# A nanobody against a DUF4189 domain-containing protein

The starting design is a nanobody that lays its CDR3 loop across a helix and neighbouring strands of a DUF4189 domain-containing protein from Alphaproteobacteria. All structures and binding effects here are predicted by computation rather than measured.

Target sequence: MTLLVLLASLYVAPNAWAVGAIAIDDQMGDDEPAYGVAVGEDNKRSAKKAALRYCRQNGGSNCRFIVWFETCGAVAVSKDYYGYGYGRTKAKATADALNMCDSNECNIVSAECE

Starting design: QVQLQESGGGLVQAGGSLRLSCAASGRTFSDYSVGWFRKAPGKEREFVAAINSSGSKTYYADSVKGRFAFSRDNAKNTVYLQMNSLKPEDTAVYYCVADDDGDVKYINERSFLYWGQGTQVTVSS

Folding the sequences together gives this model.
Amino acid sequence: MTLLVLLASLYVAPNAWAVGAIAIDDQMGDDEPAYGVAVGEDNKRSAKKAALRYCRQNGGSNCRFIVWFETCGAVAVSKDYYGYGYGRTKAKATADALNMCDSNECNIVSAECE
Amino acid sequence: QVQLQESGGGLVQAGGSLRLSCAASGRTFSDYSVGWFRKAPGKEREFVAAINSSGSKTYYADSVKGRFAFSRDNAKNTVYLQMNSLKPEDTAVYYCVADDDGDVKYINERSFLYWGQGTQVTVSS
Repeated sequence: MTLLVLLASLYVAPNAWAVGAIAIDDQMGDDEPAYGVAVGEDNKRSAKKAALRYCRQNGGSNCRFIVWFETCGAVAVSKDYYGYGYGRTKAKATADALNMCDSNECNIVSAECE
Repeated sequence: QVQLQESGGGLVQAGGSLRLSCAASGRTFSDYSVGWFRKAPGKEREFVAAINSSGSKTYYADSVKGRFAFSRDNAKNTVYLQMNSLKPEDTAVYYCVADDDGDVKYINERSFLYWGQGTQVTVSS
């Protein structure tokens, strides 16, 4: 007599899934942008909320969520433009953020990896 | 959290119209911004339209401006994309997207956390 038992997956998933996010306030006038970065969060929503909280704690009064990422994320700004990037490496995230921002006045506000 | 279900896709002749709907479950839409992105074969995903939580502000990609109209009915927890004067270039999978920030500030695919499964729109010549 064969007992049919639904077993858990035969392959082991990696440890906890980590999600990061970046939020900025680029409406600081002549001051540097405020920003907040979350890493190691369980999901996109918690990462977004944590990034916004950190941005406010860092002095932002008009913080806006920009990007979530699985591995690396980056945000660049200039006076008139912004860009974001994400990818497997900080270098790719940074390059994509600067390319999207598309000005020689663009500077990385934050670039972080899990 | 919120789950999104698109409907109203299908096959239509060029010059025709379709109305896409997106209904939310699990949570209400009334505090969410909502948008539409589309993915055509061989092209990157692109923004189509967005609407803020109250419905007072709508945003459109240049390629659809004047032809598409985005509206919301918070009482029915549903949004509608009326697509008129359809062209073969509009052929794509259309994704309903949403975010619990009711203001639409940065329009990019990573600023909307919730994504539907997509509905196919095919416009024949």

Numbering runs sequentially along each chain, not by an antibody scheme. At the target's helix, binder Asp99 and Asp100 form salt bridges with Lys48, while binder Leu113 rests against Lys44, Arg45, Lys48 and the strand residue Phe65.

Along the strands, binder Asp103, Lys105 and Tyr106 meet target Arg64, and binder Asn108 touches target Tyr82 and Tyr84. Binder Arg110 lies across target Val67, Trp68, Tyr84 and Tyr86 and pairs with Glu70.

Every swap is made in the binder, starting from the baseline, the best design so far.

## Glutamate in place of Tyr114

Once this CDR3 swap is introduced, the nanobody becomes a tighter predicted binder. Tyrosine only grazes target Arg45, whereas glutamate forms a salt bridge with it, suggesting that negative charge suits this basic helix. Binder Ile107 and Ser111 also gain contacts with target Tyr82 and Phe65, respectively. The mutant becomes the baseline.

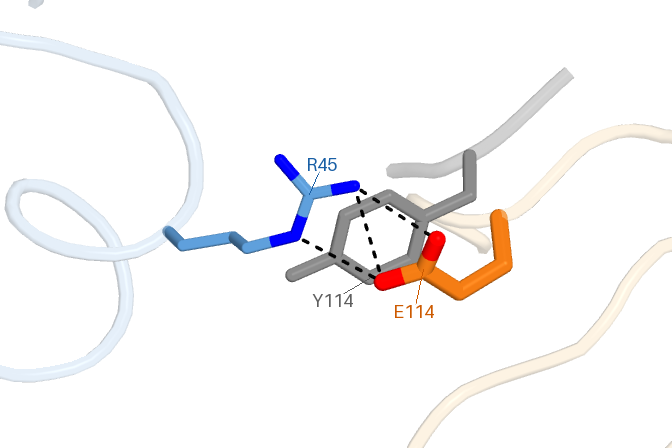
Glutamate (new, orange) in place of Tyr114 (old, gray), beside target Arg45 (blue). Dashes in these pictures mark polar contacts in a single prediction; the discussion ignores those that don't recur across predictions.

## Aspartate in place of Ser54

Of the baseline and this mutant, neither is predicted to bind better. This CDR2 position makes no lasting target contact with either side chain. The baseline stands.

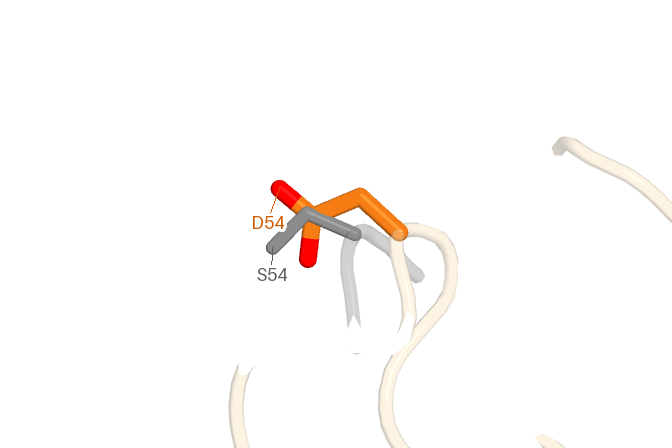
Aspartate in place of Ser54, with no target residue nearby.

## Proline in place of Lys105, isoleucine in place of Asn108, glycine in place of Ser111

The binding prediction for these CDR3 swaps is a large loss. In the baseline, Lys105 pairs with target Asp26, Asn108 hydrogen-bonds to target Ile66's backbone, and Ser111 touches target Phe65. The mutant cannot be placed reliably, so lost polar contacts and altered loop shape are only possible causes.

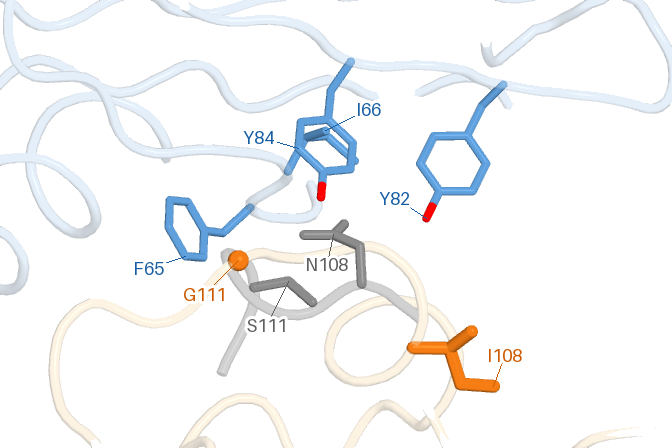
Binder Ile108 and Gly111, overlaid on the baseline pose, with target Phe65, Ile66, Tyr82 and Tyr84.

## Valine in place of Ile107, aspartate in place of Leu113

With both CDR3 swaps, the nanobody becomes a far weaker predicted binder, of uncertain placement. Ile107 bonds to target Tyr82 through its backbone, which valine shares. Aspartate probably cannot reproduce leucine's nonpolar packing against the target's helix and Phe65, though neither swap is isolated.

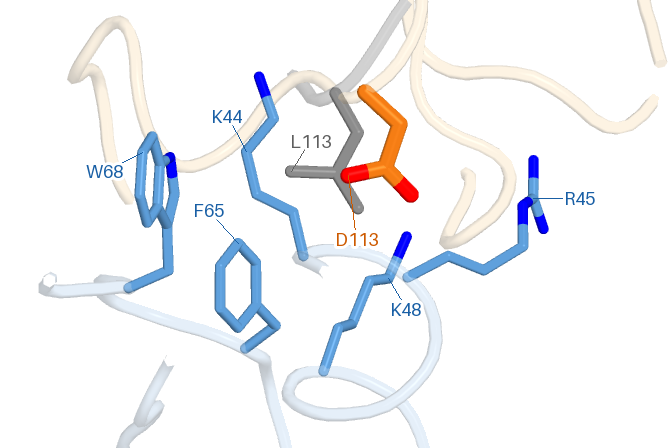
Aspartate in place of Leu113, with target Lys44, Arg45, Lys48, Phe65 and Trp68.

## Leucine in place of Arg110

Between baseline and mutant, the better predicted binder is the baseline, by far. This CDR3 arginine covers target Val67, Trp68 and Tyr86 and hydrogen-bonds to Trp68's backbone. Leucine lacks both the reach and the side-chain donors, which may explain why no convincing complex emerges.

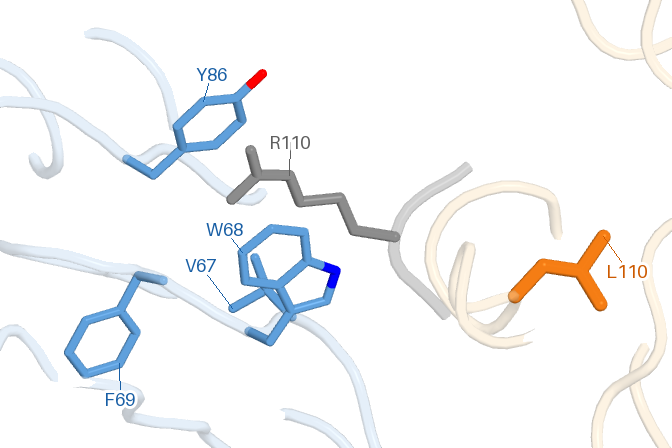
Leucine in place of Arg110, overlaid on the baseline pose, with target Val67, Trp68, Phe69 and Tyr86.

## Aspartate in place of both Ser54 and Asn108

The computed result for this pair is a large gain. Asn108 bonds to target Ile66's backbone and touches Tyr84; Asp108 instead hydrogen-bonds to target Tyr84 and Tyr86 and nestles against Val67 and Tyr86. Binder Ser111 takes over the Ile66 bond and Arg110 gains a backbone bond to target Trp68, although some contacts with target Arg64 and Ile24 disappear.

Carboxylates readily accept hydrogen bonds from tyrosines. Since Asp54 makes no steady contact and is neutral alone, Asp108 probably earns the gain. Both enter the baseline.

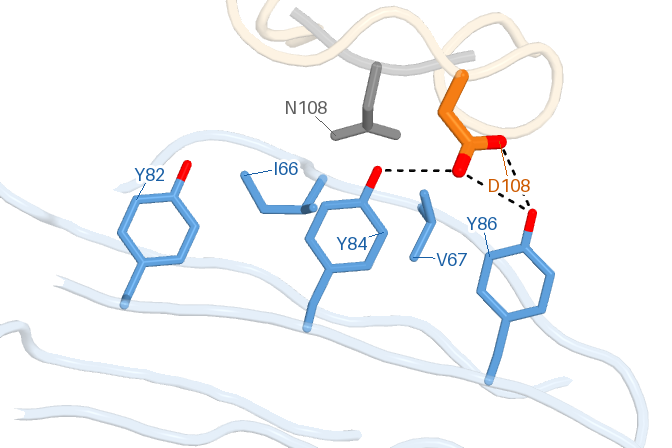
Aspartate in place of Asn108, with target Ile66, Val67, Tyr82, Tyr84 and Tyr86.

## Methionine in place of Val34

Once this CDR1 swap is made, predicted binding is neither tighter nor weaker. Neither residue engages the target steadily, and the baseline stays.

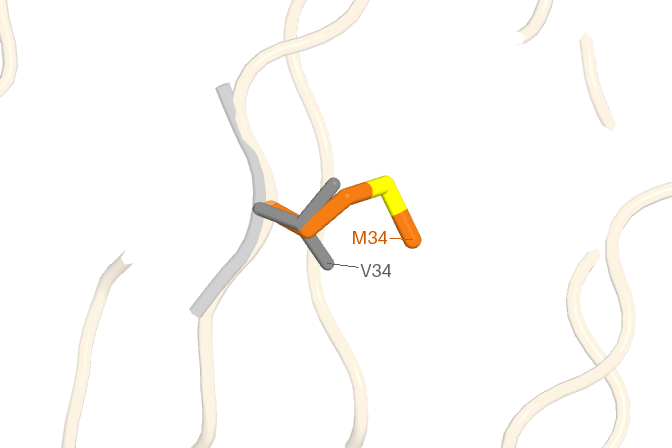
Methionine in place of Val34, with no target residue nearby.

## Phenylalanine in place of Tyr106, tyrosine in place of Ile107, aspartate in place of Ser111

Of the two designs, the baseline is predicted to bind far better. Its Tyr106 leans on target Tyr82, Tyr84 and Met100, its Ser111 bonds to target Ile66's backbone, and its Ile107 has no steady partner. Losing serine's hydroxyl donor could matter, but without a dependable mutant structure the cause is unresolved.

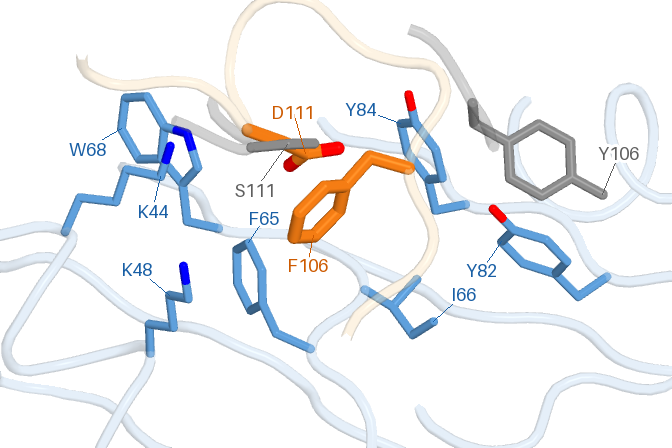
Binder Asp111 and Phe106, with target Lys44, Lys48, Phe65, Ile66, Trp68, Tyr82 and Tyr84.

## Tryptophan in place of Asp99, glutamate in place of Leu113

The prediction for these CDR3 swaps is a large loss, with no reliable arrangement on the target. Both original residues touch target Lys48 and Phe65. Tryptophan gives up a salt bridge and glutamate puts charge at a packing position; either could be costly.

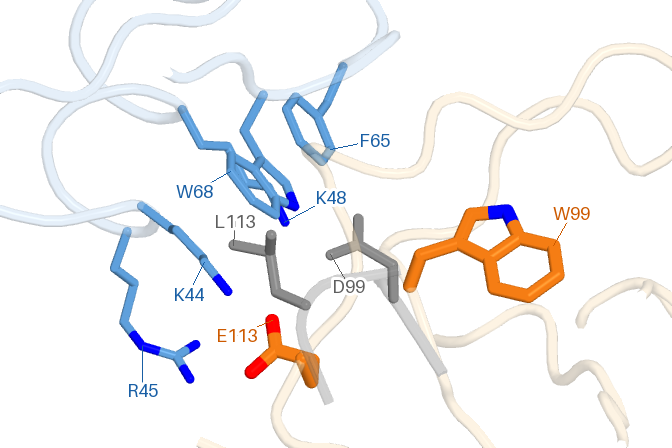
Binder Trp99 and Glu113, overlaid on the baseline pose, with target Lys44, Arg45, Lys48, Phe65 and Trp68.

## Glycine in place of Ser53

With this CDR2 swap, the nanobody is expected to bind about as before. Neither serine nor glycine holds a target contact, and the swap is dropped.

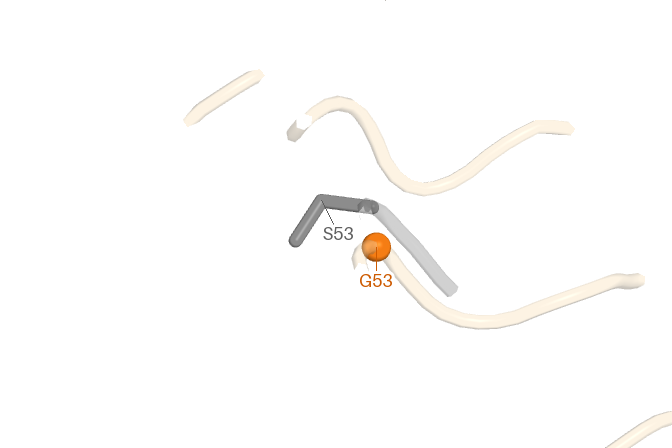
Glycine in place of Ser53, with no target residue nearby.

## Glycine in place of Asp99, tyrosine in place of Lys105, alanine in place of Leu113

Between this mutant and the baseline, predictions strongly favor the baseline. The swaps remove the charges that pair with target Lys48 and Asp26 and shorten the side chain lying against target Lys44, Lys48 and Phe65. Any could contribute, and the mutant's placement is unclear.

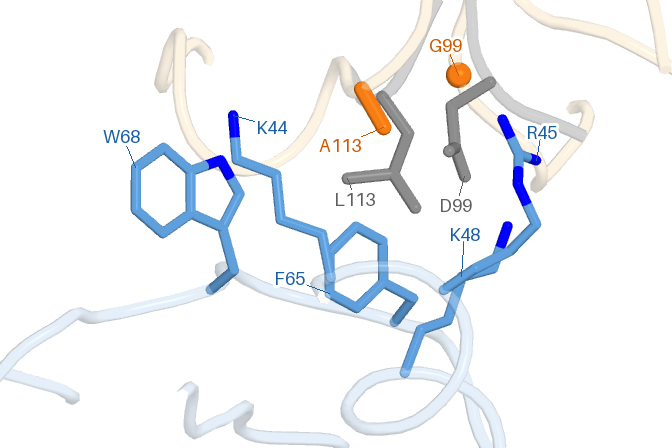
Binder Gly99 and Ala113, overlaid on the baseline pose, with target Lys44, Arg45, Lys48, Phe65 and Trp68.

## Tyrosine in place of Ile107

The binding prediction for this swap is essentially no change. Although within CDR3, neither residue keeps steady contact with the target. The baseline remains.

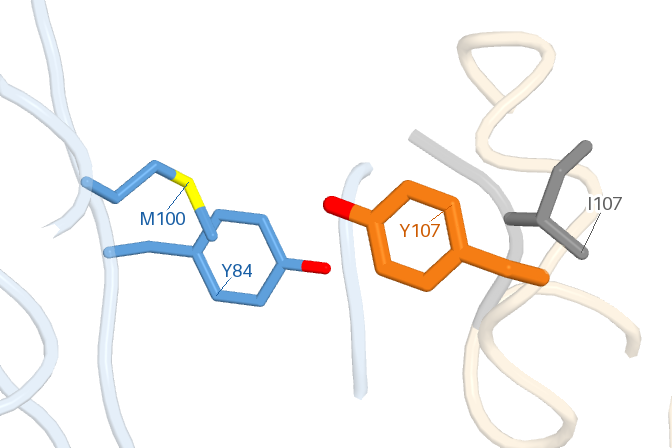
Tyrosine in place of Ile107, with target Tyr84 and Met100.

## Tryptophan in place of Asp101, leucine in place of Lys105, phenylalanine in place of Leu113

Once these CDR3 swaps are introduced, predicted binding becomes far weaker. Asp101 pairs with target Lys48 and shares a backbone hydrogen bond with Phe65; tryptophan instead rests on target Cys63 and Arg64. Leu105 loses the salt bridge to target Asp26. Phe113 keeps leucine's partners and adds target Arg45 and Trp68, but wider packing apparently cannot offset the polar losses.

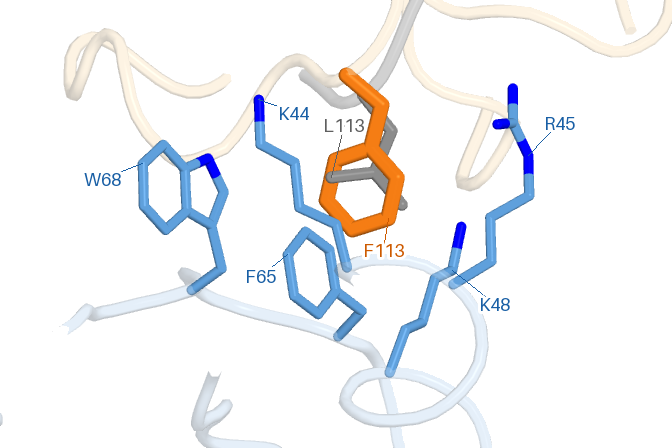
Phenylalanine in place of Leu113, with target Lys44, Arg45, Lys48, Phe65 and Trp68.

## Methionine in place of Val34, asparagine in place of Tyr106, tyrosine in place of Ile107

Of baseline and mutant, the better predicted binder is the mutant. Position 106 trades packing against target Tyr82, Tyr84 and Met100 for a hydrogen bond to Ile66's backbone. Binder Asp101 and Lys105 regain target Arg64, and Lys105 bonds to the backbone of target Phe65, a residue binder Asp99 no longer touches.

Met34 and Tyr107 lack steady contacts and are each neutral alone. That points to Asn106, whose small amide may suit the strand's backbone. All three enter the baseline.

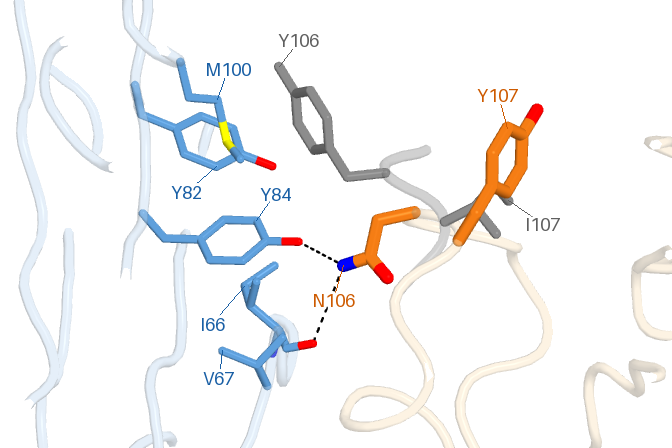
Binder Asn106 and Tyr107, with target Ile66, Val67, Tyr82, Tyr84 and Met100.

## Aspartate in place of Lys105, glutamine in place of Leu113, leucine in place of Glu114

The computed outcome is a large loss, without a trustworthy complex. Aspartate may not reach lysine's partners, target Arg64 and Phe65. Glutamine makes the packing against the helix polar, and leucine cannot form glutamate's salt bridge with target Arg45. Their effects cannot be separated.

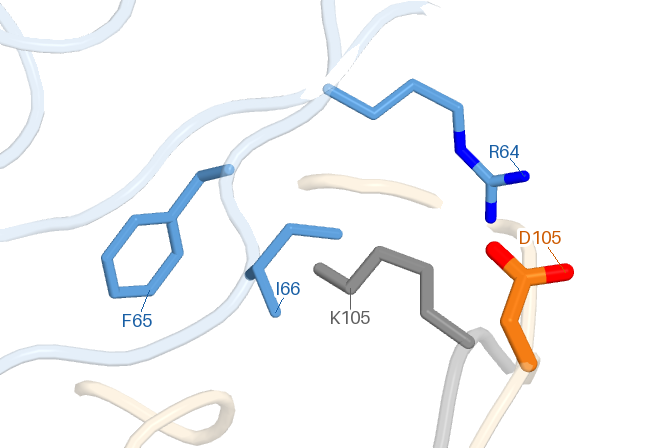
Aspartate in place of Lys105, overlaid on the baseline pose, with target Arg64, Phe65 and Ile66.

## Glutamate in place of Asp100, tyrosine in place of Asp101, valine in place of Leu113

With these CDR3 swaps, the nanobody becomes a far weaker predicted binder. The aspartates' salt bridges to target Lys48 and Arg64 fade to glancing contacts, and valine loses leucine's contact with Lys48. Binder Lys105 and Asn106 also lose their bonds to the target backbone. Glu100 keeps its charge yet loses its bridge, suggesting that geometry matters too.

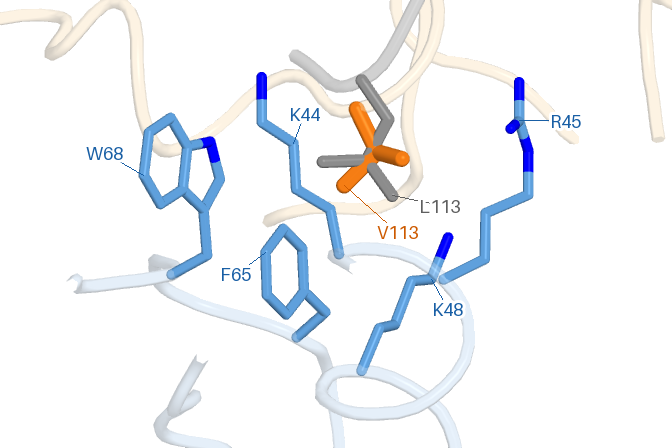
Valine in place of Leu113, with target Lys44, Arg45, Lys48, Phe65 and Trp68.

## Methionine in place of Lys105, valine in place of Arg110

Of the two designs, the baseline is expected to bind far better, and the mutant has no settled placement. Methionine removes the amine from a residue contacting target Arg64 and Phe65. Valine, like leucine earlier, probably cannot span target Val67, Trp68 and Tyr86, and it forfeits the salt bridge to Glu70.

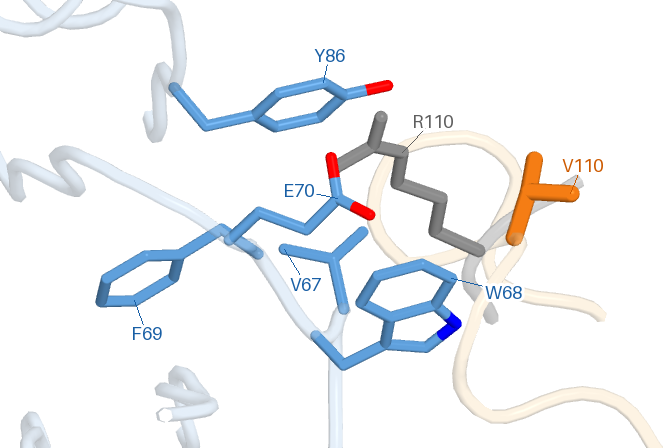
Valine in place of Arg110, overlaid on the baseline pose, with target Val67, Trp68, Phe69, Glu70 and Tyr86.

## Isoleucine in place of Asp100, tyrosine in place of Lys105

The prediction for this pair is a large loss. Ile100 offers target Lys48 a backbone hydrogen bond instead of a salt bridge. Tyr105 still touches target Arg64 but drops the bond to Phe65, and binder Asp101 loses its bridge to Arg64. Weakened charge pairing is a plausible cause.

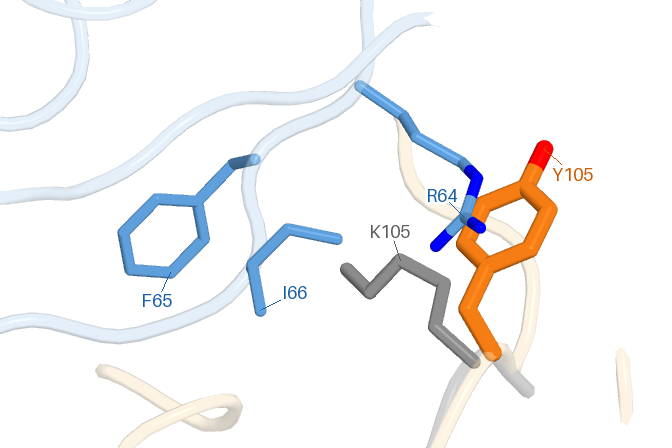
Tyrosine in place of Lys105, with target Arg64, Phe65 and Ile66.

## What the target wants from a binder

The best design carries Met34, Asp54, Asn106, Tyr107, Asp108 and Glu114. It is predicted to bind far better than the start, with a confidently modelled interface.

Final design: QVQLQESGGGLVQAGGSLRLSCAASGRTFSDYSMGWFRKAPGKEREFVAAINSDGSKTYYADSVKGRFAFSRDNAKNTVYLQMNSLKPEDTAVYYCVADDDGDVKNYDERSFLEWGQGTQVTVSS

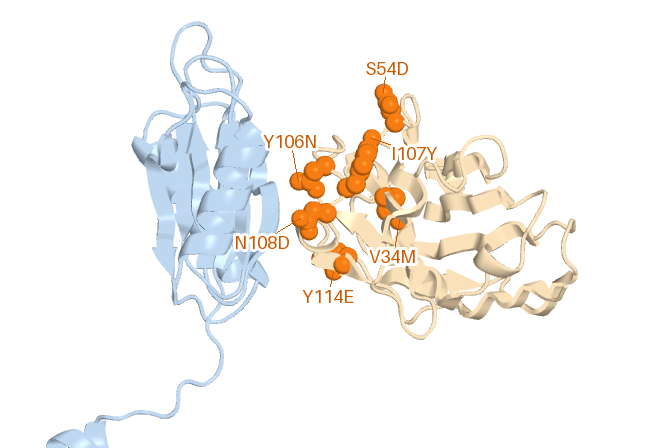
The final complex, with the target pale blue, the binder pale orange and the changed side chains as orange spheres.

The predictions favor a CDR3 that meets the target's basic residues with acids: Asp99 and Asp100 for target Lys48, Asp101 for target Arg64, and Glu114 for target Arg45. Beside them, binder Leu113 supplies nonpolar packing against the target's helix and Phe65.

Along the strands, they favor hydrogen bonding. Binder Lys105, Asn106 and Ser111 engage the backbone of target Phe65 and Ile66, and binder Asp108 bonds to target Tyr86. The long, charged binder Arg110 spans target Val67, Trp68 and Tyr86 and reaches Glu70.

The predictions argue most directly against a shorter, nonpolar residue at binder position 110. Mutants that replace Leu113, Lys105, Ser111 or the aspartates at 99 to 101 also fare badly, though always with several swaps at once, so individual blame is uncertain. Single swaps at binder positions 34, 53, 54 and 107, which lack steady contacts, make little predicted difference.